The target was a thioredoxin domain-containing protein from Undibacterium, or possibly one domain of it. Its site combined a short helix, an adjoining loop with positively charged side chains, and a nearby hydrophobic patch.

Target sequence: MWKRFNLRRQWLNTGLLLAFFLFSNIAQAAALDFTTQSWNRFVQQNKAAIVVFTSTDCSHCPSVVEALHQQLQNGKQGHRVPLHLVVMDGADEPAALQHGHYTLADQLWVFQGNPAALQYSVNAKWRGITPYIVLVSQQQAEFILGKPDSARLQDWLEKVKSNPAK

Starting minibinder, 90 residues: MEVTSAEEDGDEYTLIKNDEGEYELFIYTYDYYSGGDYYYYLSFYIYYDDDNATVEPDYDEYYDYYDDYYYYYESYDYEELLRVFFRLLQ

Modelled complex:
Amino acid sequence: MWKRFNLRRQWLNTGLLLAFFLFSNIAQAAALDFTTQSWNRFVQQNKAAIVVFTSTDCSHCPSVVEALHQQLQNGKQGHRVPLHLVVMDGADEPAALQHGHYTLADQLWVFQGNPAALQYSVNAKWRGITPYIVLVSQQQAEFILGKPDSARLQDWLEKVKSNPAK
Amino acid sequence: MEVTSAEEDGDEYTLIKNDEGEYELFIYTYDYYSGGDYYYYLSFYIYYDDDNATVEPDYDEYYDYYDDYYYYYESYDYEELLRVFFRLLQ
Repeated sequence: MWKRFNLRRQWLNTGLLLAFFLFSNIAQAAALDFTTQSWNRFVQQNKAAIVVFTSTDCSHCPSVVEALHQQLQNGKQGHRVPLHLVVMDGADEPAALQHGHYTLADQLWVFQGNPAALQYSVNAKWRGITPYIVLVSQQQAEFILGKPDSARLQDWLEKVKSNPAK
Repeated sequence: MEVTSAEEDGDEYTLIKNDEGEYELFIYTYDYYSGGDYYYYLSFYIYYDDDNATVEPDYDEYYDYYDDYYYYYESYDYEELLRVFFRLLQ
């Protein structure tokens, strides 16, 4: 499957270059650590984003993420709102994050710390039911439990587009 | 925010004291009847004043759209929750 290893050997035949060759197949961005500090910093950046809180055993999460991704794909190039997935148990399941709906995210996160405390820092009223969607814009957050209404999401996207924060 | 955790009888308990000094006790539990793959957080407000402690479930109509949530809340003995609270308060 990776027969291309031989293709580079003749041109780059040094031990150091072989080490660089082995790293050339990195396909996905690493997941970020989700902490209270990193979440607070993210919200304070005043950038629009859609954040989906998930777990590896969430049966409804794949279809919701796919629907969100499809709706975002219909937006204009260059002004697309990024899709973030927070996989709360993802630090325990790193291989699972390389497949399926997780590949639709522009950025993955995994919880690092006490799950109840992290969930509380997102919204003290949230009880950990997934999928949980956070629409972040202008240092404000709107919370949606479950699949967002498509028209509501579209209205939010239009507001963000007309009042972009850098 | 102050955070303390313990495991008891297969449940994970997390006590949060917020910056206003209010206590909330979270329970991470497992649902065998839904196929055994779902974990839920339940939470209880703990009102603690002058050796008096009372428990109030943290219901929210929005998070109650799965009809089974009140069964999980009703299955907990408040005296046992307070015992866990005082253990974690140390």

All structures and changes in binding described here were computed, and none was measured.

At the start, the binder's strands lay against the target's helix. Binder Met1, Ile16, Asn18 and Phe26 surrounded target Tyr120, while binder Ser5 and Thr14 hydrogen-bonded to target Asn114. In the target's loop, Arg127 formed salt bridges with binder Glu24 and Asp58 and rested against binder Tyr41. Tyrosines in a binder loop covered target Ile129 and Leu145. Each candidate carried mutations in the binder and was compared with the running best from which it was made.

Let's talk about p.Tyr28Leu. It was predicted to help binding greatly, and the candidate became the running best. Neither tyrosine nor leucine at this third-strand position made steady contact with the target. The pose shifted, and contacts were actually lost, including the hydrogen bond from binder Thr14 to target Asn114. The contacts did not explain the gain, though leucine may have suited the binder's own packing better.

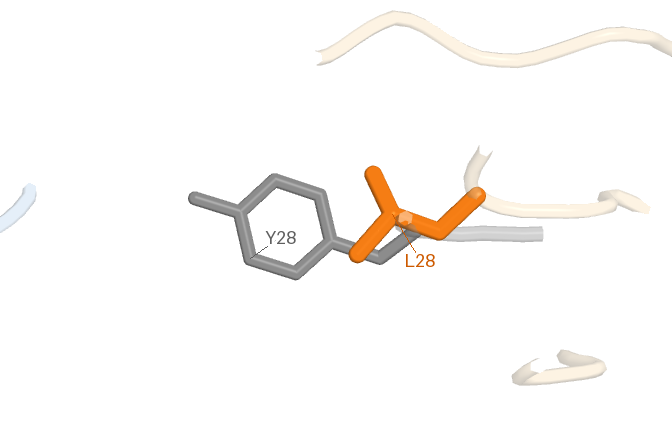
The site of p.Tyr28Leu, with the old side chain gray and the new one orange; target residues, blue in close-ups, were too distant to draw here. In every panel, a dashed line is a polar contact in that particular model; the text follows the consensus of the predictions, so the two can differ.

In this model, p.Tyr41Val appeared to leave the binder far worse at binding the target. On the fourth strand, the tyrosine had packed against target Ala116 and Arg127 and shared a backbone hydrogen bond with that arginine. Valine only grazed the area, and the shifted pose lost the salt bridge from binder Glu24. A short, branched side chain probably could not fill the space that the ring had occupied.

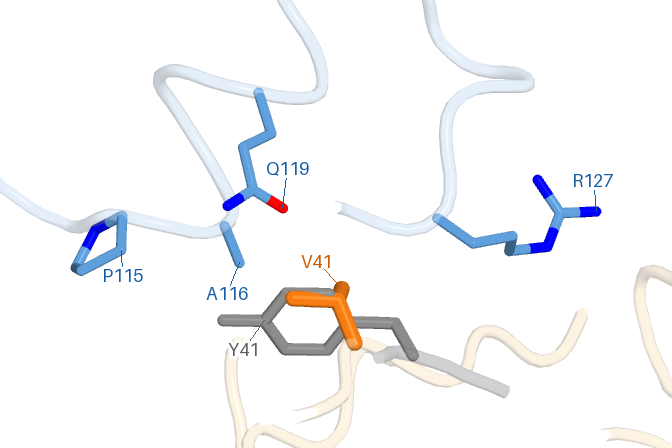
The mutation p.Tyr41Val beside target Pro115, Ala116, Gln119 and Arg127.

Next came p.Asn18Leu, predicted to bind far more loosely than the running best. On the second strand, asparagine had both touched and hydrogen-bonded to target Tyr120. Leucine is similar in size but has no polar group, so the missing bond may have mattered. The candidate could not be placed reliably on the target, which left its new contacts unknown.

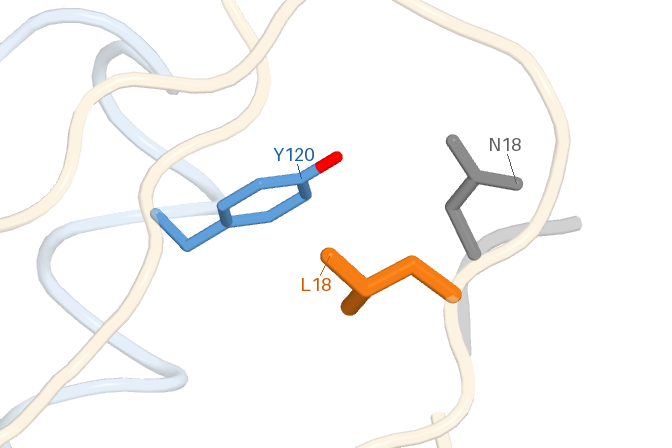
The mutation p.Asn18Leu near target Tyr120, overlaid on the earlier design's pose.

Relative to the running best, p.Tyr40Trp, p.Tyr41Asp and p.Asp58Gly together made a poorer predicted binder. Binder position 40 left target Ile129, and its tryptophan instead met Ala116 and Arg127 and hydrogen-bonded to Gln119. Binder Asp41 only brushed Arg127, and Gly58 gave up the salt bridge to it. The tryptophan seemingly could not make up for these losses, although no single mutation could be blamed.

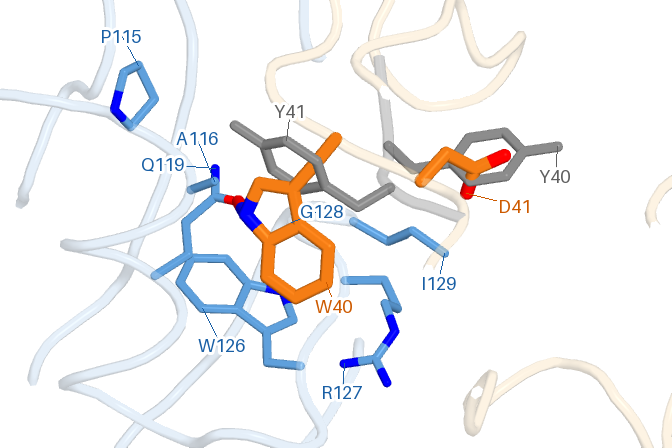
The mutations p.Tyr40Trp and p.Tyr41Asp near target Ala116, Gln119, Arg127 and Ile129, with the old binder overlaid on the new pose.

Given p.Ser5Gln, p.Tyr63Leu and p.Tyr73Trp, predicted binding dropped. Glutamine kept the hydrogen bond to target Asn114, and binder position 73, in the first helix, had little contact to lose. The clearest change was in the loop, where binder Tyr63 had spanned target Arg127, Ile129 and Leu145, whereas leucine scarcely reached Ile129. Losing that broad ring was a plausible cause, but it was not tested alone.

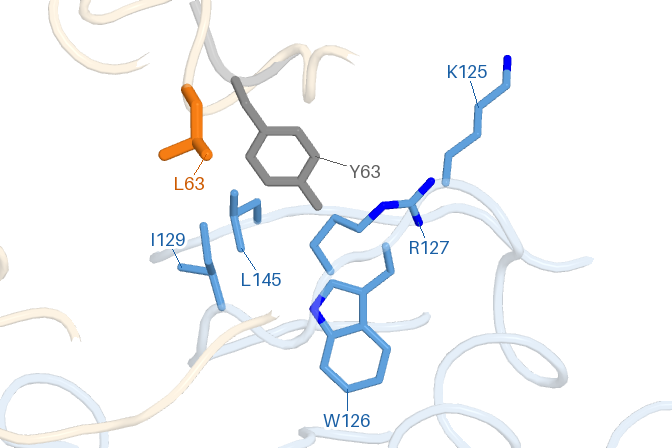
The mutation p.Tyr63Leu with target Lys125, Trp126, Arg127, Ile129 and Leu145.

The model suggested that p.Val3Glu, p.Asn18Phe and p.Glu24Met left affinity far lower than before. No dependable pose emerged. The mutations put a charge where valine had packed against target Asn114 and Ala117, removed a hydrogen-bond partner of target Tyr120, and neutralized a salt-bridge partner of target Arg127. Any of these could have contributed.

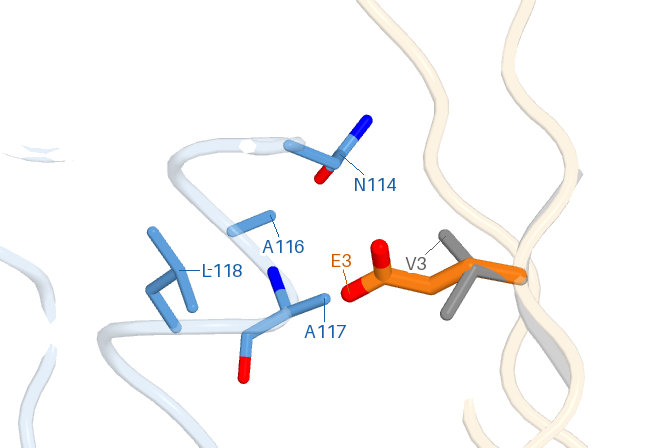
The mutation p.Val3Glu near target Asn114, Ala116, Ala117 and Leu118, overlaid on the earlier design's pose.

Consider p.Tyr62Phe. It did not appreciably change predicted binding and was not kept. Without its hydroxyl, this loop residue left target Leu145 and only skimmed Arg127 and Ile129. In the shifted pose, binder Tyr63 lost packing, while binder Glu61 gained contact with target Trp126 and a hydrogen bond to Tyr132. Gains and losses may have cancelled.

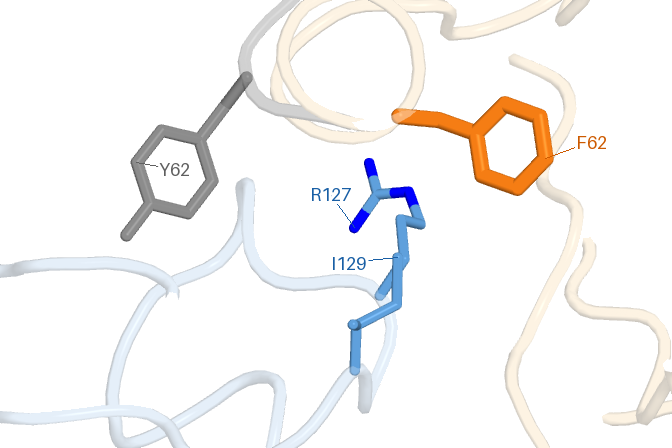
The mutation p.Tyr62Phe near target Arg127 and Ile129, with the old binder overlaid on the new pose.

In this model, p.Thr4Leu appeared to leave the binder no better or worse, and the running best stood. Neither side chain at this first-strand position engaged the target, so the added hydrophobic surface presumably had nothing there to cover. The hydrogen bond from binder Ser5 to target Asn114 disappeared without evident cost.

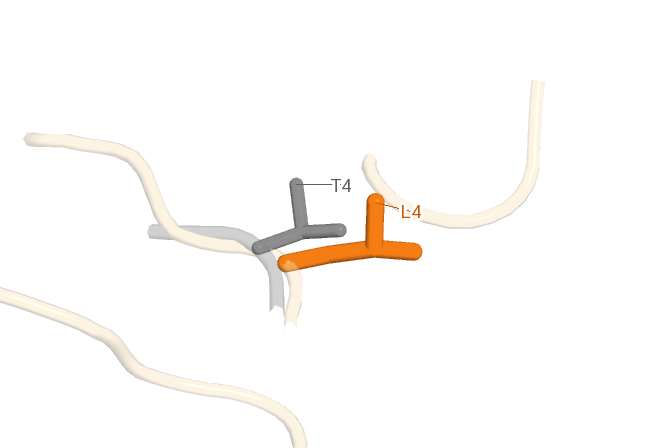
The mutation p.Thr4Leu, with no target residue near enough to draw.

Next was p.Glu24Leu, expected to bind more loosely than the running best. This third-strand residue traded its salt bridge with target Arg127 for packing against Tyr120. The pose also moved, and binder Tyr63 lost target Ile129. The new hydrophobic contact was apparently a poor substitute for a pair of opposite charges.

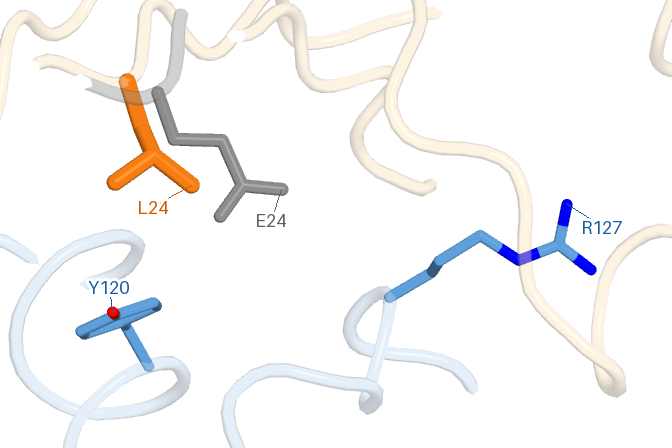
The mutation p.Glu24Leu with target Tyr120 and Arg127.

Relative to the running best, p.Asp60Gly made a better predicted binder, and it was carried forward. The loop position itself touched the target only lightly, before and after, but other residues gained hydrogen bonds. Binder Tyr45 bonded to target Lys125, binder Asp58 made a backbone hydrogen bond with target Arg127, and binder Glu61 paired its backbone with that of Lys125. Glycine allows backbone angles that other residues resist, which may have let the two loops settle together.

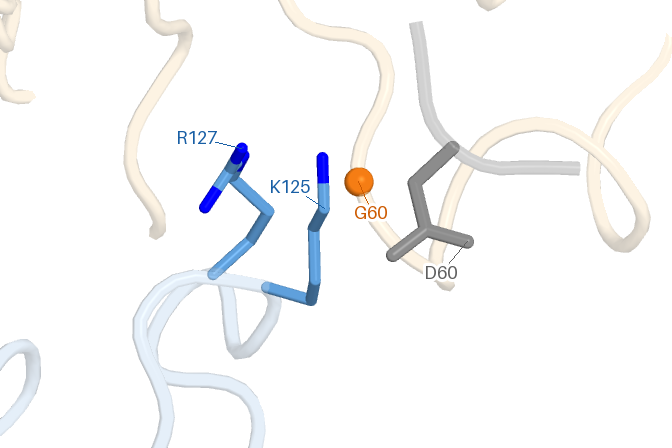
The mutation p.Asp60Gly with target Lys125 and Arg127.

Given p.Glu24Arg, computed binding fell. Like leucine before it, arginine lay against target Tyr120 and could not form the salt bridge with Arg127. Binder Tyr45 and Asp58 also lost their polar links to target Lys125. A positive charge probably suited this basic loop badly, though the loss common to both substitutions was the acid.

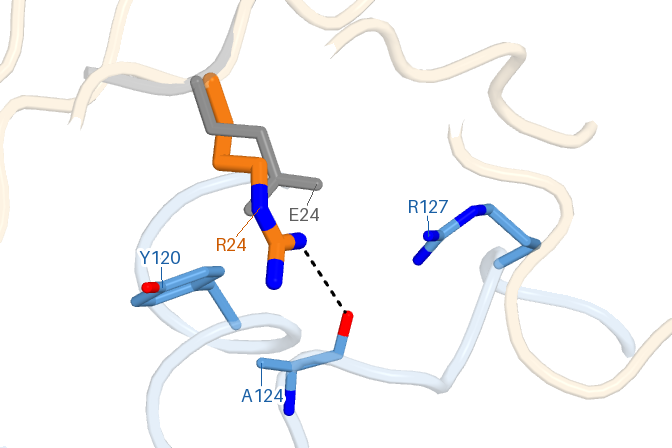
The mutation p.Glu24Arg with target Tyr120, Ala124 and Arg127.

The model suggested that p.Ser5Gln, p.Asp58Trp and p.Tyr62Leu left affinity much lower than before. The candidate had no trustworthy placement on the target. Binder Ser5 had bonded to target Asn114, binder Tyr62 had rested on target Ile129, and binder Asp58 had formed salt bridges with target Lys125 and Arg127. Replacing that small acid with a bulky neutral ring was the likeliest problem, but the mutations were not separated.

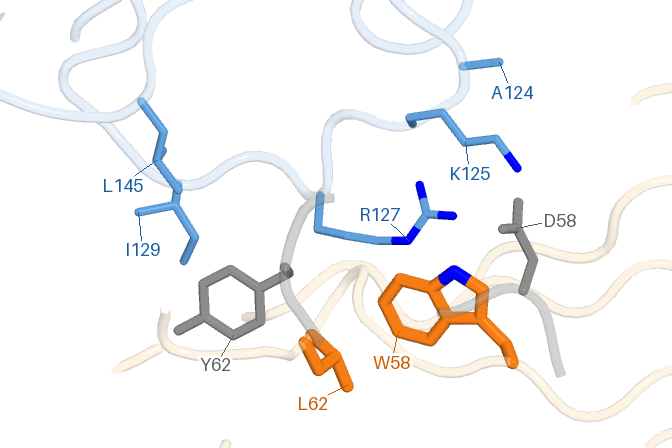
The mutations p.Asp58Trp and p.Tyr62Leu near target Lys125, Arg127, Ile129 and Leu145, overlaid on the earlier design's pose.

Let's turn to p.Tyr40Val. It left predicted binding about the same and was not adopted. From the fourth strand, valine still reached target Ile129. Binder Tyr41 and Asp58 lost some contact with target Arg127, perhaps offset by gains such as a hydrogen bond from binder Asp37 to target Thr130. In this background, a smaller hydrophobic residue seemed sufficient.

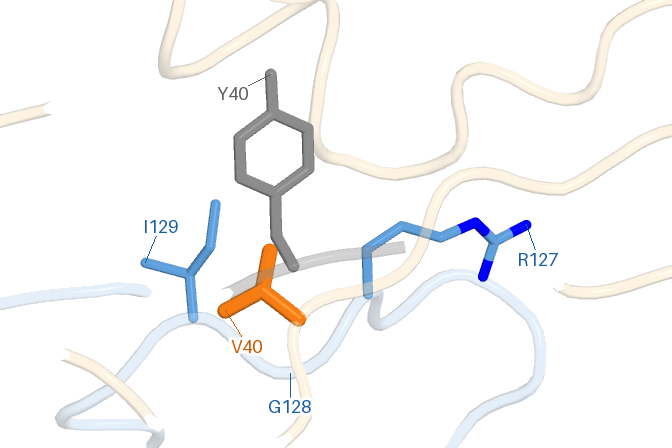
The mutation p.Tyr40Val with target Arg127, Gly128 and Ile129.

In this model, p.Asp50Gly appeared to make the binder neither better nor worse, so it was left behind. This loop position had no steady contact with the target in either form. The same substitution had helped at binder position 60, which suggested that the value of glycine depended on where the loop sat.

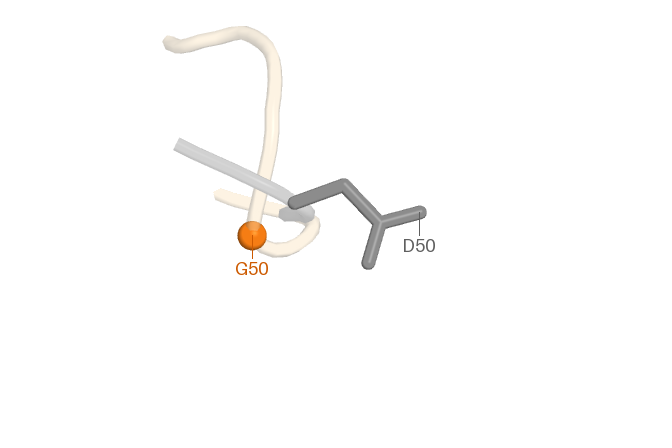
The mutation p.Asp50Gly, with no target residue within drawing range.

Then came p.Ile27Val, p.Ser43Gly and p.Glu80Arg, together predicted to bind more tightly than the running best, and all were carried forward. Binder positions 27, in the third strand, and 80, in the second helix, made no steady contact with the target. Position 43, in the fourth strand, only grazed target Arg127 as either serine or glycine. The contacts offered no explanation, and the credit belonged to the set as a whole.

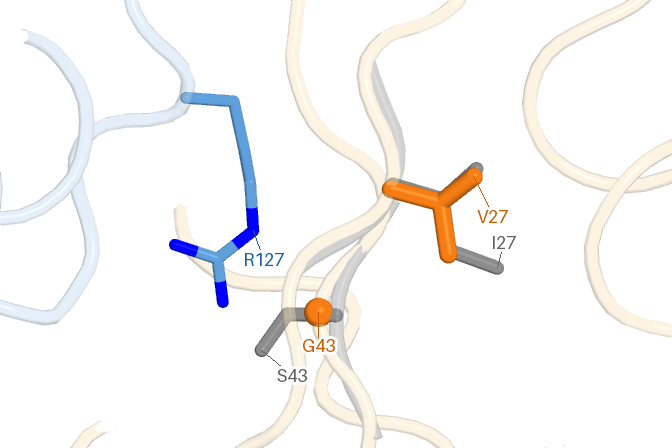
The mutations p.Ser43Gly and p.Ile27Val with target Arg127.

Relative to this new running best, p.Tyr40Val made a poorer predicted binder. Valine again packed against target Ile129, but this time binder Tyr66 lost its hold on that residue. Thinner coverage of the hydrophobic patch may have been the cost. A mutation that had been neutral in one background was thus unfavorable in a closely related one.

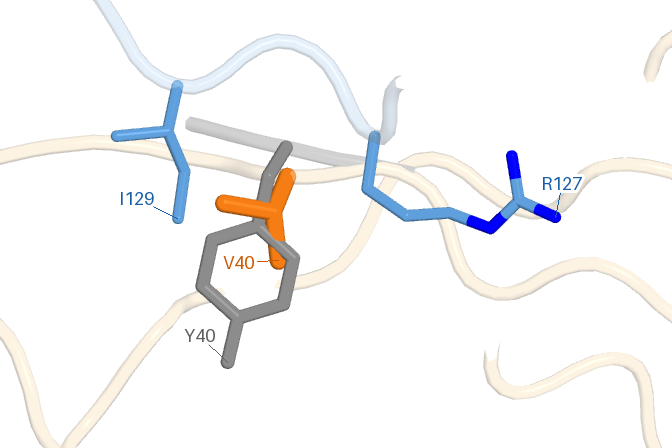
The mutation p.Tyr40Val with target Arg127 and Ile129.

Given p.Glu24Pro, predicted binding dropped sharply. Once more, the salt bridge to target Arg127 gave way to contact with Tyr120. The losses spread to binder Met1, Tyr45 and Tyr66, which released target Ala117, Lys125 and Ile129, respectively. Proline lacks the backbone hydrogen used in strand pairing, so it may have distorted the sheet as well as removing the charge.

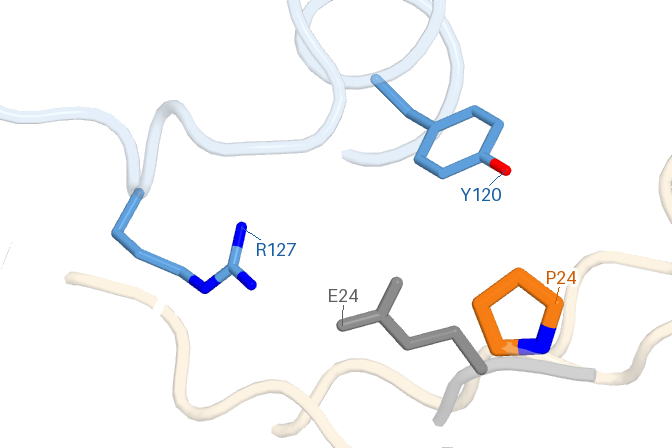
The mutation p.Glu24Pro with target Tyr120 and Arg127.

The model suggested that p.Leu42Ile, p.Gly43Ala and p.Tyr72Leu left affinity lower than before. On the binder's fourth strand, Ile42 came into faint contact with target Arg127, and Ala43 touched it as lightly as glycine had. Position 72, in the first helix, still had no steady contact with the target. These small differences did not account for the decline, which may have arisen within the binder's fold.

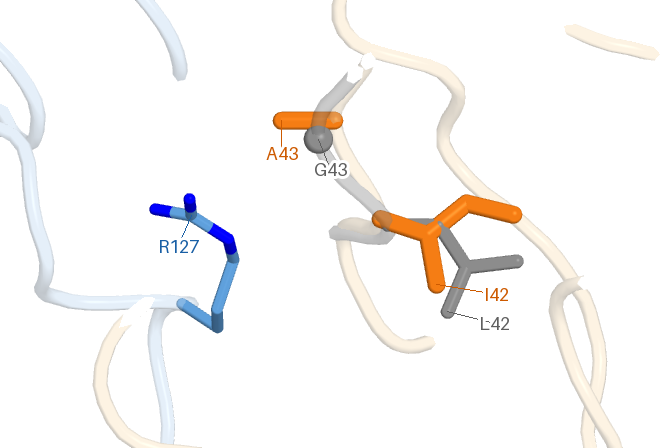
The mutations p.Gly43Ala and p.Leu42Ile with target Arg127.

The best design overall carried p.Tyr28Leu, p.Asp60Gly and the set of p.Ile27Val, p.Ser43Gly and p.Glu80Arg. It was predicted to bind far better than the starting design, and its interface was modelled with confidence.

Final sequence: MEVTSAEEDGDEYTLIKNDEGEYELFVLTYDYYSGGDYYYYLGFYIYYDDDNATVEPDYGEYYDYYDDYYYYYESYDYERLLRVFFRLLQ

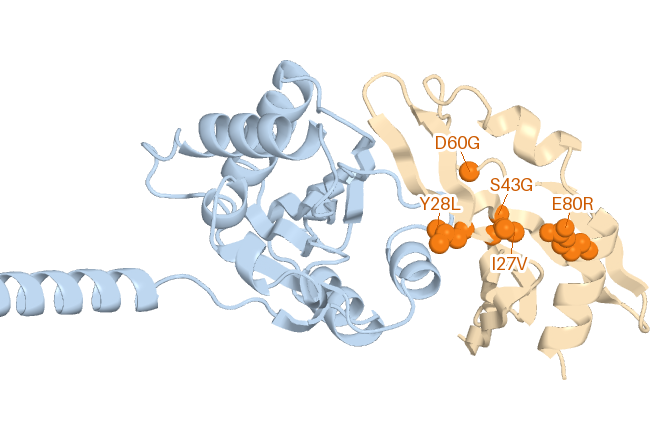
The whole final complex, with the target pale blue, the binder pale orange and the side chains that differ from the start as orange spheres.

Against this target, the predictions favored a binder that met the basic loop with acids: Glu24 for target Arg127, and Asp58 for both Lys125 and Arg127. They favored tyrosine at binder position 41, lying across target Ala116, Gln119 and Arg127. They also favored glycine at position 60, which came with hydrogen bonds from binder Tyr45 and Glu61 to target Lys125. Along the target's helix, binder Met1, Val3, Ile16 and Phe26 supplied hydrophobic cover for Ala117 and Tyr120, while asparagine was preferred to leucine at position 18. Binder Tyr40 and Tyr66 covered target Ile129, with tyrosine a safer choice than valine at position 40.

The predictions argued against removing the acid at position 24, especially for proline, and against shrinking Tyr41 or making Asn18 hydrophobic. Replacing Asp58 or Tyr63 also looked unfavorable, although that evidence came only from combined mutations. What they favored was keeping these direct contacts and adjusting positions that touched the target lightly or not at all.